The target is a FixH family protein from Myxococcota.

Target sequence: MRPLRLFVVLLLGCACDGAASPATEDDDASEAASSGEAPRGCELESRADAYALGMQKQGESITVAFIDAMPAPPARGDNTWRVRVHDGDGVALADATLSVDPFMPDHQHGTSIATHVVATDTPGEYELSPVNLFMPGLWDVTIGIEDEGRTDAVVFRFCVDP

Starting minibinder sequence: MPEYYRYYRDDPEALLAHLAQQMYRQGDRLSREDREVLRRVRRRHPEVFRRDPSFRFLLRQIQ

The two are predicted to dock like this:
């Protein structure tokens, strides 16, 4: 599909328009890496996991694997995740209690929107919604698991764009 | 100025995080009052937007 941009947009923007706006360009922030822990755009965020269907994390003994994400990859706003939870022998944990805690380490806050967790008809599979990632940047999403008195956790790290 | 501005007035990052959450709650728009707070933060603390690109998306709300 071809957008007809005209393309003369030309230019009104003579240099003065453009110049004023881009004062906040990434080059202006070129000192960021040396002047501290300022966040970078997601393309440069090395702490984030790359989302892939079937990706998984193991805590001390419990594994959480993604079965689906809507949207995929995770995005700013509300997300719905389906995950499978199993123990070290691969046994599905059908009666686990899960919690979901999104947190931005660079801003030291999470979200006030609670995630509801619902077991599906497939044992060990849970739907998590909403997983709220309300601003751009890196989110550490901790999924806590309690099963028969055991407590474990995994962390998925996603950087979301504007 | 709204009450949250007085509560967080010396913490521009907290103000901007609050505004990001307000924007989400309001369907990706800020109210006129919240936009006035955002303009004040941009004017008084422009360095926050340079230091932290995560807040720059808010600037689309003020022209």
């Amino acid at each position: 599909m071809r957008p007809l941009r005209l393309f003369v947009v030309l230019l009104l923007g003579c240099a003065c328009d453009g110049a004023a706006s881009p004062a906040t360009e990434d080059d202006d922030a070129s000192e960021a890496a040396s002047s501290g822990e300022a966040p970078r755009g997601c393309e440069l965020e090395s702490r984030a996991d790359a989302y892939a269907l079937g990706m998984q994390k193991q805590g001390e003994s419990i594994t959480v694997a993604f079965i689906d994400a809507m949207p995929a990859p995770p995005a700013r706003g509300d997300n719905t995740w389906r995950v499978r939870v199993h123990d070290g022998d691969g046994v599905a944990l059908a009666d686990a209690t899960l919690s979901v805690d999104p947190f931005m380490p660079d801003h030291q806050h999470g979200t006030s929107i609670a995630t509801h967790v619902v077991a599906t008809d497939t044992p060990g599979e849970y739907e998590l919604s909403p997983v709220n990632l309300f601003m751009p940047g890196l989110w550490d999403v901790t999924i806590g698991i309690e099963d028969e008195g055991r407590t474990d956790a995994v962390v998925f790290r996603f950087c979301v764009d504007p | 100025m709204p009450e949250y501005y007085r509560y967080y007035r010396d913490d521009p990052e907290a103000l901007l995080a609050h505004l990001a959450q307000q924007m989400y709650r309001q369907g990706d728009r800020l109210s006129r009052e919240d936009r006035e707070v955002l303009r004040r933060v941009r004017r008084r603390h422009p360095e926050v937007f340079r230091r932290d690109p995560s807040f720059r998306f808010l600037l689309r709300q003020i022209q």

All structures and binding outcomes described here were predicted computationally, and none was measured in the laboratory.

## Variant 1: F55A

F55, in helix 5 of the binder, rested against target H107 and M135. Replacing it with alanine weakened predicted binding, so the starting design was retained. The variant could not be placed reliably on the target, but a methyl group was probably too small to cover the surface that the ring had occupied.

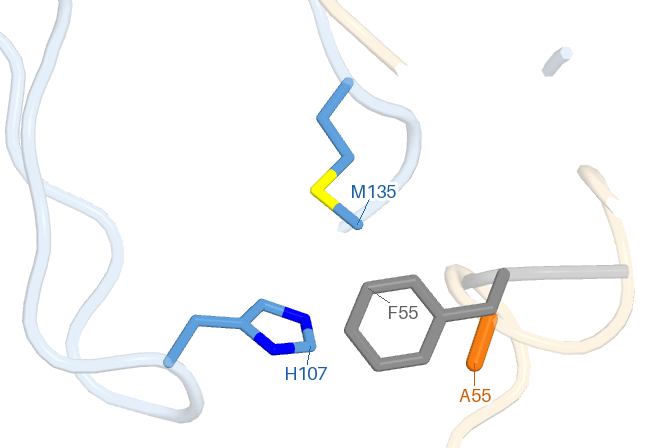
F55A beside target H107 and M135, with the old side chain in gray, the new one in orange and target residues in blue. Each close-up shows one of several predicted models, with close polar atoms joined by dashes; the discussion ignores those that don't recur across predictions.

## Variant 2: S54Y

The neighboring binder residue, S54, formed a hydrogen bond to the backbone of target P136. Tyrosine here was predicted to be deleterious and was not kept. No dependable binding orientation emerged, although a hydroxyl at the end of a bulky ring would be unlikely to reproduce serine's short-range bond.

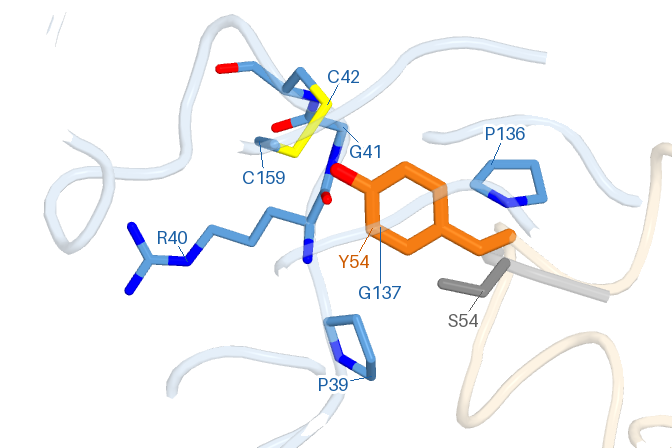
S54Y laid onto the earlier design's pose, near target residues including P39, P136 and G137.

## Variant 3: F57E

Further along helix 5, F57 lay against target R76, M135, P136 and P162. Glutamate brought a large predicted loss and was discarded. The binder's placement became uncertain. Although glutamate could in principle pair with arginine, its charge probably suited the nonpolar methionine and prolines poorly.

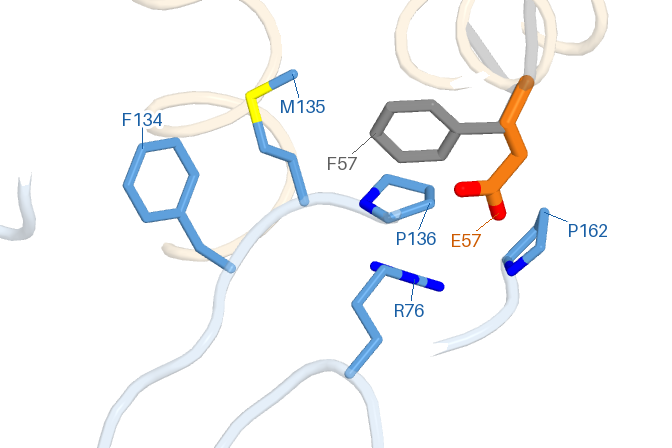
F57E laid onto the earlier design's pose, with target R76, F134, M135, P136 and P162.

## Variant 4: Y24D

In binder helix 2, Y24 hydrogen-bonded to target D78 and packed against D78, I113, N132 and F134. With aspartate in its place, predicted binding was much stronger, and this became the best design so far.

D24 kept the contact with target F134 and formed a hydrogen bond to N132. The short polar side chain may have fitted well enough to outweigh two apparent costs: its negative charge sat near target D78, and binder R25 lost a hydrogen bond to target S112.

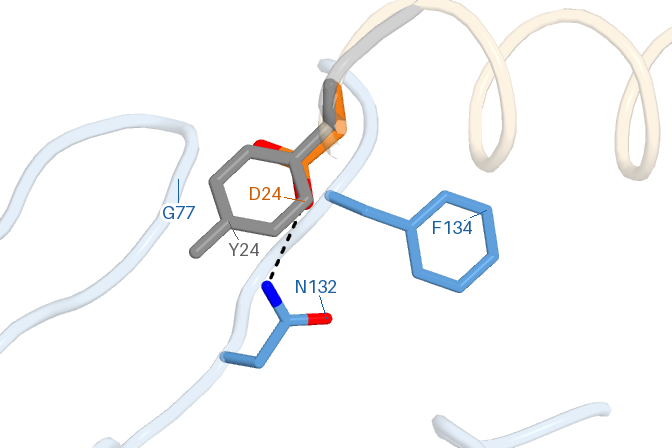
Y24D with target G77, N132 and F134, the old binder laid onto the new pose.

## Variant 5: D10F

D10 lay in a binder loop and had no persistent contact with the target. Substituting phenylalanine produced a predicted loss, so D10 stayed. F10 found no steady partner either, but the binder shifted. The contacts did not explain the result.

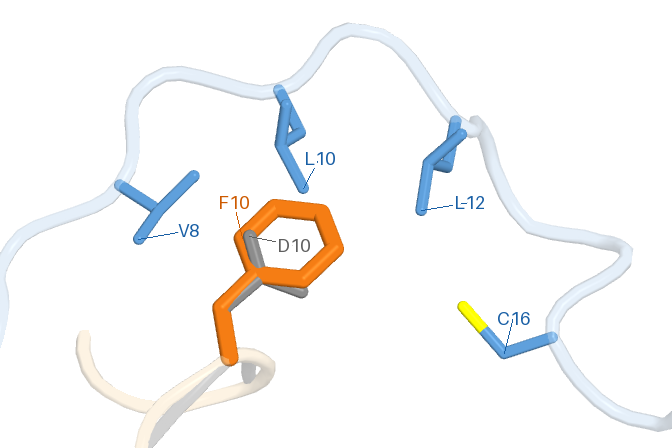
D10F with target V8, L10, L12 and C16, the old binder laid onto the new pose.

## Variant 6: D24P

Binder D24, which engaged target N132 and F134, was next changed to proline. Predicted binding was much weaker than for the best design so far, and aspartate remained.

P24 lay against target G77 and D78, without the bond to N132. The binder moved, gaining contacts through its A17 and Q21 while losing some through A20, F55 and F57. Proline lacks a polar side chain and tends to distort helices, either of which could have contributed.

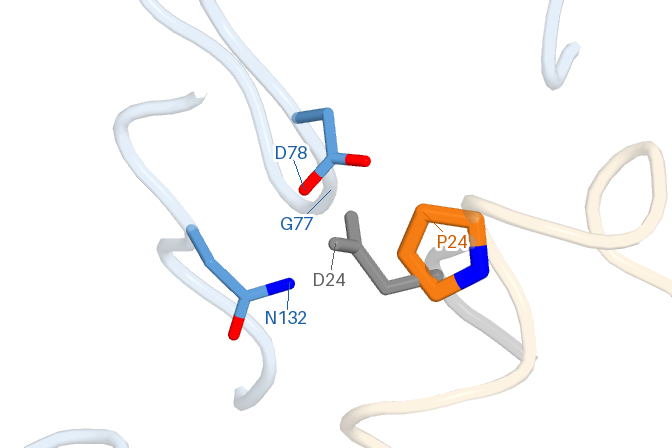
D24P with target G77, D78 and N132, the old binder laid onto the new pose.

## Variant 7: D11Y

Binder loop residue D11 made no lasting contact with the target. Tyrosine at this position was predicted to be strongly deleterious and was rejected. Y11 had no steady contact either, yet the binder shifted and its S54 lost the hydrogen bond to target P136, suggesting an indirect effect.

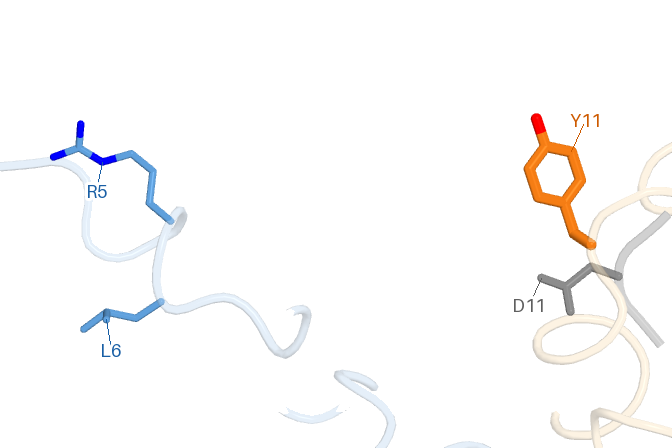
D11Y with target R5 and L6.

## Variant 8: F57A

Binder F57, still against target R76, M135, P136 and P162, was shortened to alanine. A large predicted loss followed, and F57 was kept. A57 had no stable contact, and the binder adopted a different orientation. Since alanine adds no charge, losing the ring may also explain much of the earlier glutamate result.

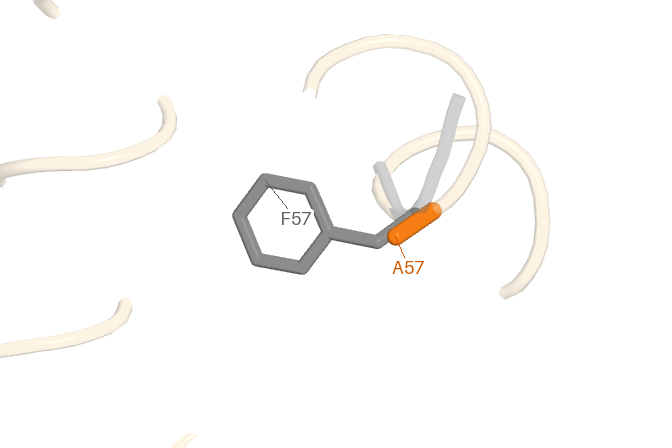
F57A, with the old binder laid onto the new pose and no target residue close enough to be drawn.

## Variant 9: A14D and D28W

A14, in binder helix 2, had no steady target partner, whereas loop residue D28 formed a salt bridge with target R76. Changing them to aspartate and tryptophan made predicted binding much weaker, and neither was carried forward.

D14 made no lasting contact. W28 leaned on target R76, and binder F57 lost its contact with that arginine. The missing salt bridge was a plausible cause, but the substitutions were not tested separately.

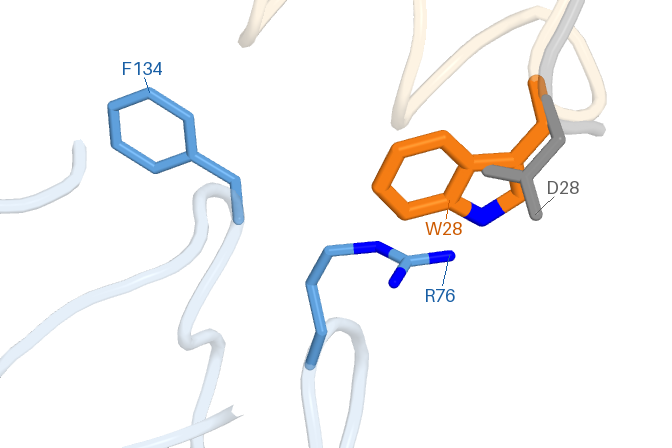
D28W with target R76 and F134.

## Variant 10: D52N and F57Y

Binder loop residue D52 only grazed target H107, while F57 covered target R76, M135, P136 and P162. Asparagine and tyrosine at these positions were together predicted to be beneficial, and both joined Y24D in the best design so far.

N52 packed against target H107, and Y57 retained the ring's contacts except for M135. Closer packing at the histidine, with an aromatic ring preserved at 57, may have helped, though neither substitution could be credited alone.

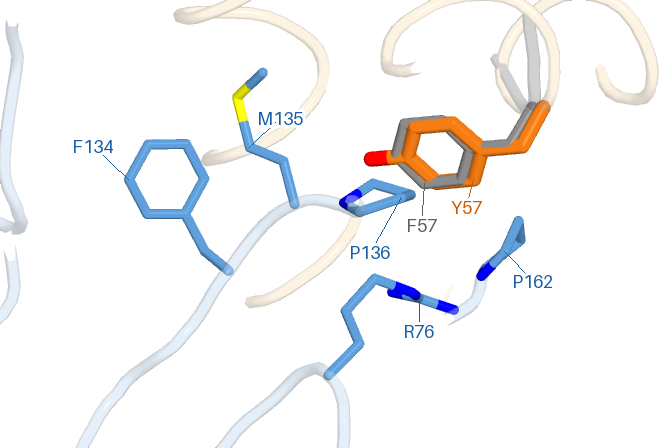
F57Y with target R76, F134, M135, P136 and P162.

## Variant 11: S54D

Binder S54 now hydrogen-bonded to both target H107 and the P136 backbone. Aspartate gave a predicted gain and was incorporated into the best design so far.

D54 gave up the backbone bond but kept a hydrogen bond to target H107 and packed against H107 and P136. Unlike tyrosine, aspartate is compact, and its carboxylate may have suited the histidine well enough to offset the like charge of nearby target D106.

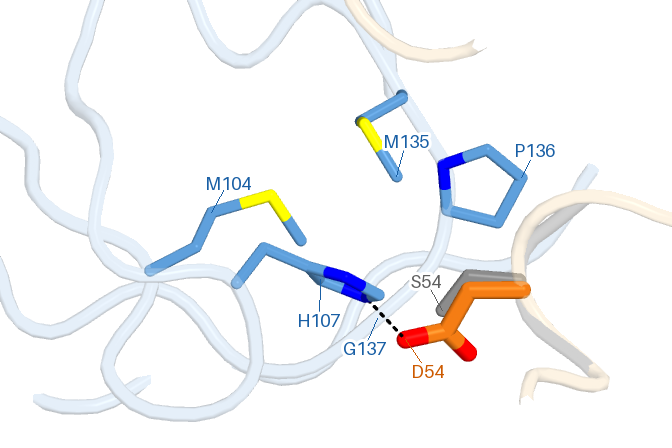
S54D with target M104, H107, M135, P136 and G137.

## Variant 12: F55L and Y57L

Leucine replaced two binder aromatics: F55, which touched target H107 and M135, and Y57, which touched target R76, P136 and P162. The pair was predicted to be strongly deleterious, so both rings stayed.

In the shifted complex, L55 reached only target M135, while L57 kept the tyrosine's partners. Broad, flat rings probably fitted these surfaces better, although each position's share of the loss was unresolved.

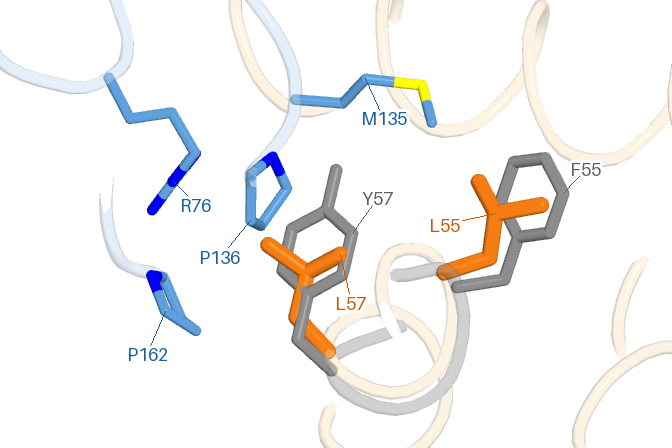
Y57L and F55L with target R76, M135, P136 and P162, the old binder laid onto the new pose.

## Variant 13: D24Y and D54S

Binder D24 and D54, hydrogen-bonded to target N132 and H107 respectively, were returned to their starting identities. Predicted binding became much weaker, and both aspartates were retained. The complex was too uncertain for contacts to be assigned, but the result agreed with the gain each aspartate had given separately.

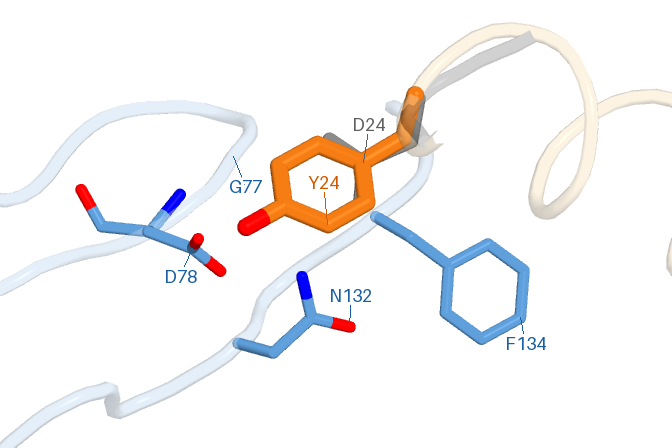
D24Y laid onto the earlier design's pose, with target G77, D78, N132 and F134.

## Variant 14: A17Q

A17, in binder helix 2, lightly brushed target H109 and F134. Glutamine was predicted to be roughly neutral and was not adopted. Q17 packed more fully against both residues and the binder shifted, so added contact here apparently offered little net advantage.

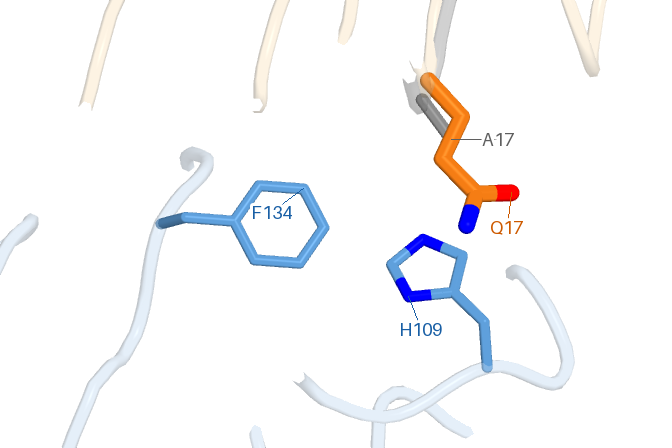
A17Q with target H109 and F134.

## Variant 15: A20F

One helical turn away, binder A20 sat against target F134 and M135. Enlarging it to phenylalanine caused a large predicted loss, and alanine stayed.

F20 kept those partners and also reached target R76 and P136, but the binder moved and its Y57 lost contact with both. The new ring probably competed for the surface that the tyrosine had used.

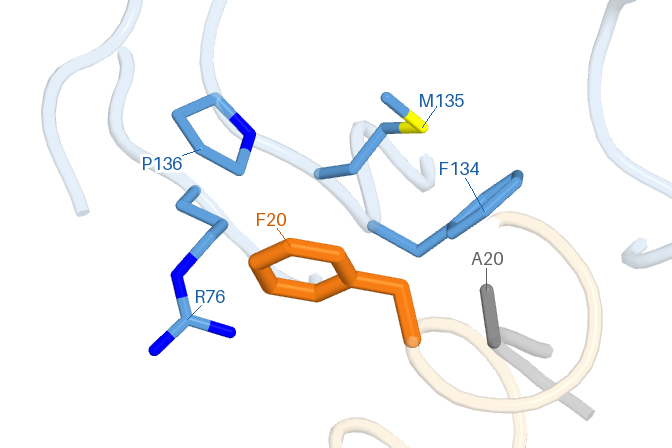
A20F with target R76, F134, M135 and P136.

## Variant 16: R25Q

R25, in binder helix 2, formed a salt bridge with target D78. With glutamine, predicted binding was much weaker, and arginine was kept. No reliable placement was obtained. A neutral amide cannot form the salt bridge, and it may also have left the repulsion between binder D24 and target D78 uncompensated.

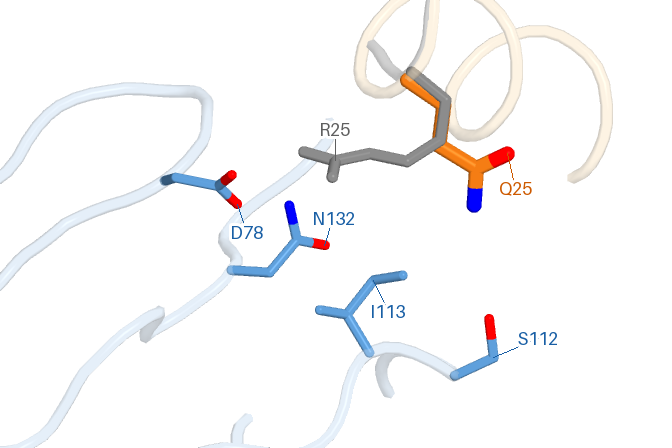
R25Q laid onto the earlier design's pose, with target D78, S112, I113 and N132.

## The resulting design

The best design overall was variant 11, carrying Y24D, D52N, S54D and F57Y. Its predicted binding was much stronger than that of the starting design, and its interface was modelled with confidence.

Final sequence: MPEYYRYYRDDPEALLAHLAQQMDRQGDRLSREDREVLRRVRRRHPEVFRRNPDFRYLLRQIQ

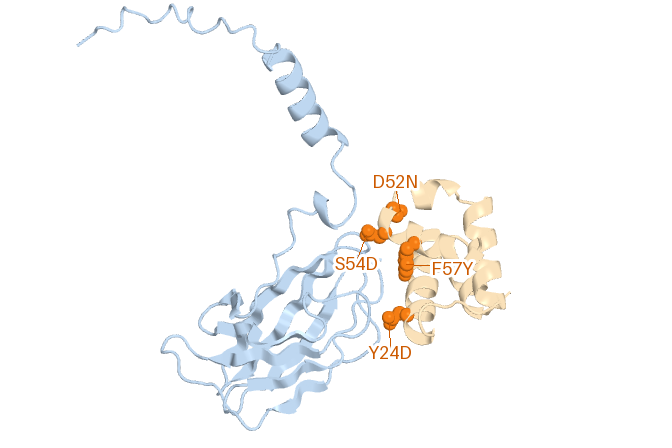
The final complex, with the target in pale blue, the binder in pale orange and side chains that differ from the start as orange spheres.

The predictions favor a binder that covers the target's nonpolar F134, M135 and P136 loop with side chains of matching size. This means a small residue at binder position 20 and aromatic rings at 55 and 57, which also reach target H107 and P162 respectively.

Around this core, they favor compact polar residues: aspartate at 24 for target N132, and aspartate at 54, perhaps helped by asparagine at 52, for target H107. They also support keeping binder R25 opposite target D78 and, less certainly, binder D28 opposite target R76.

The changes to avoid are bulky rings at binder positions 20, 24 and 54, proline at 24, loss of the aromatics or salt bridges, and aromatic replacements for loop residues D10 and D11, even though these make no steady contact with the target.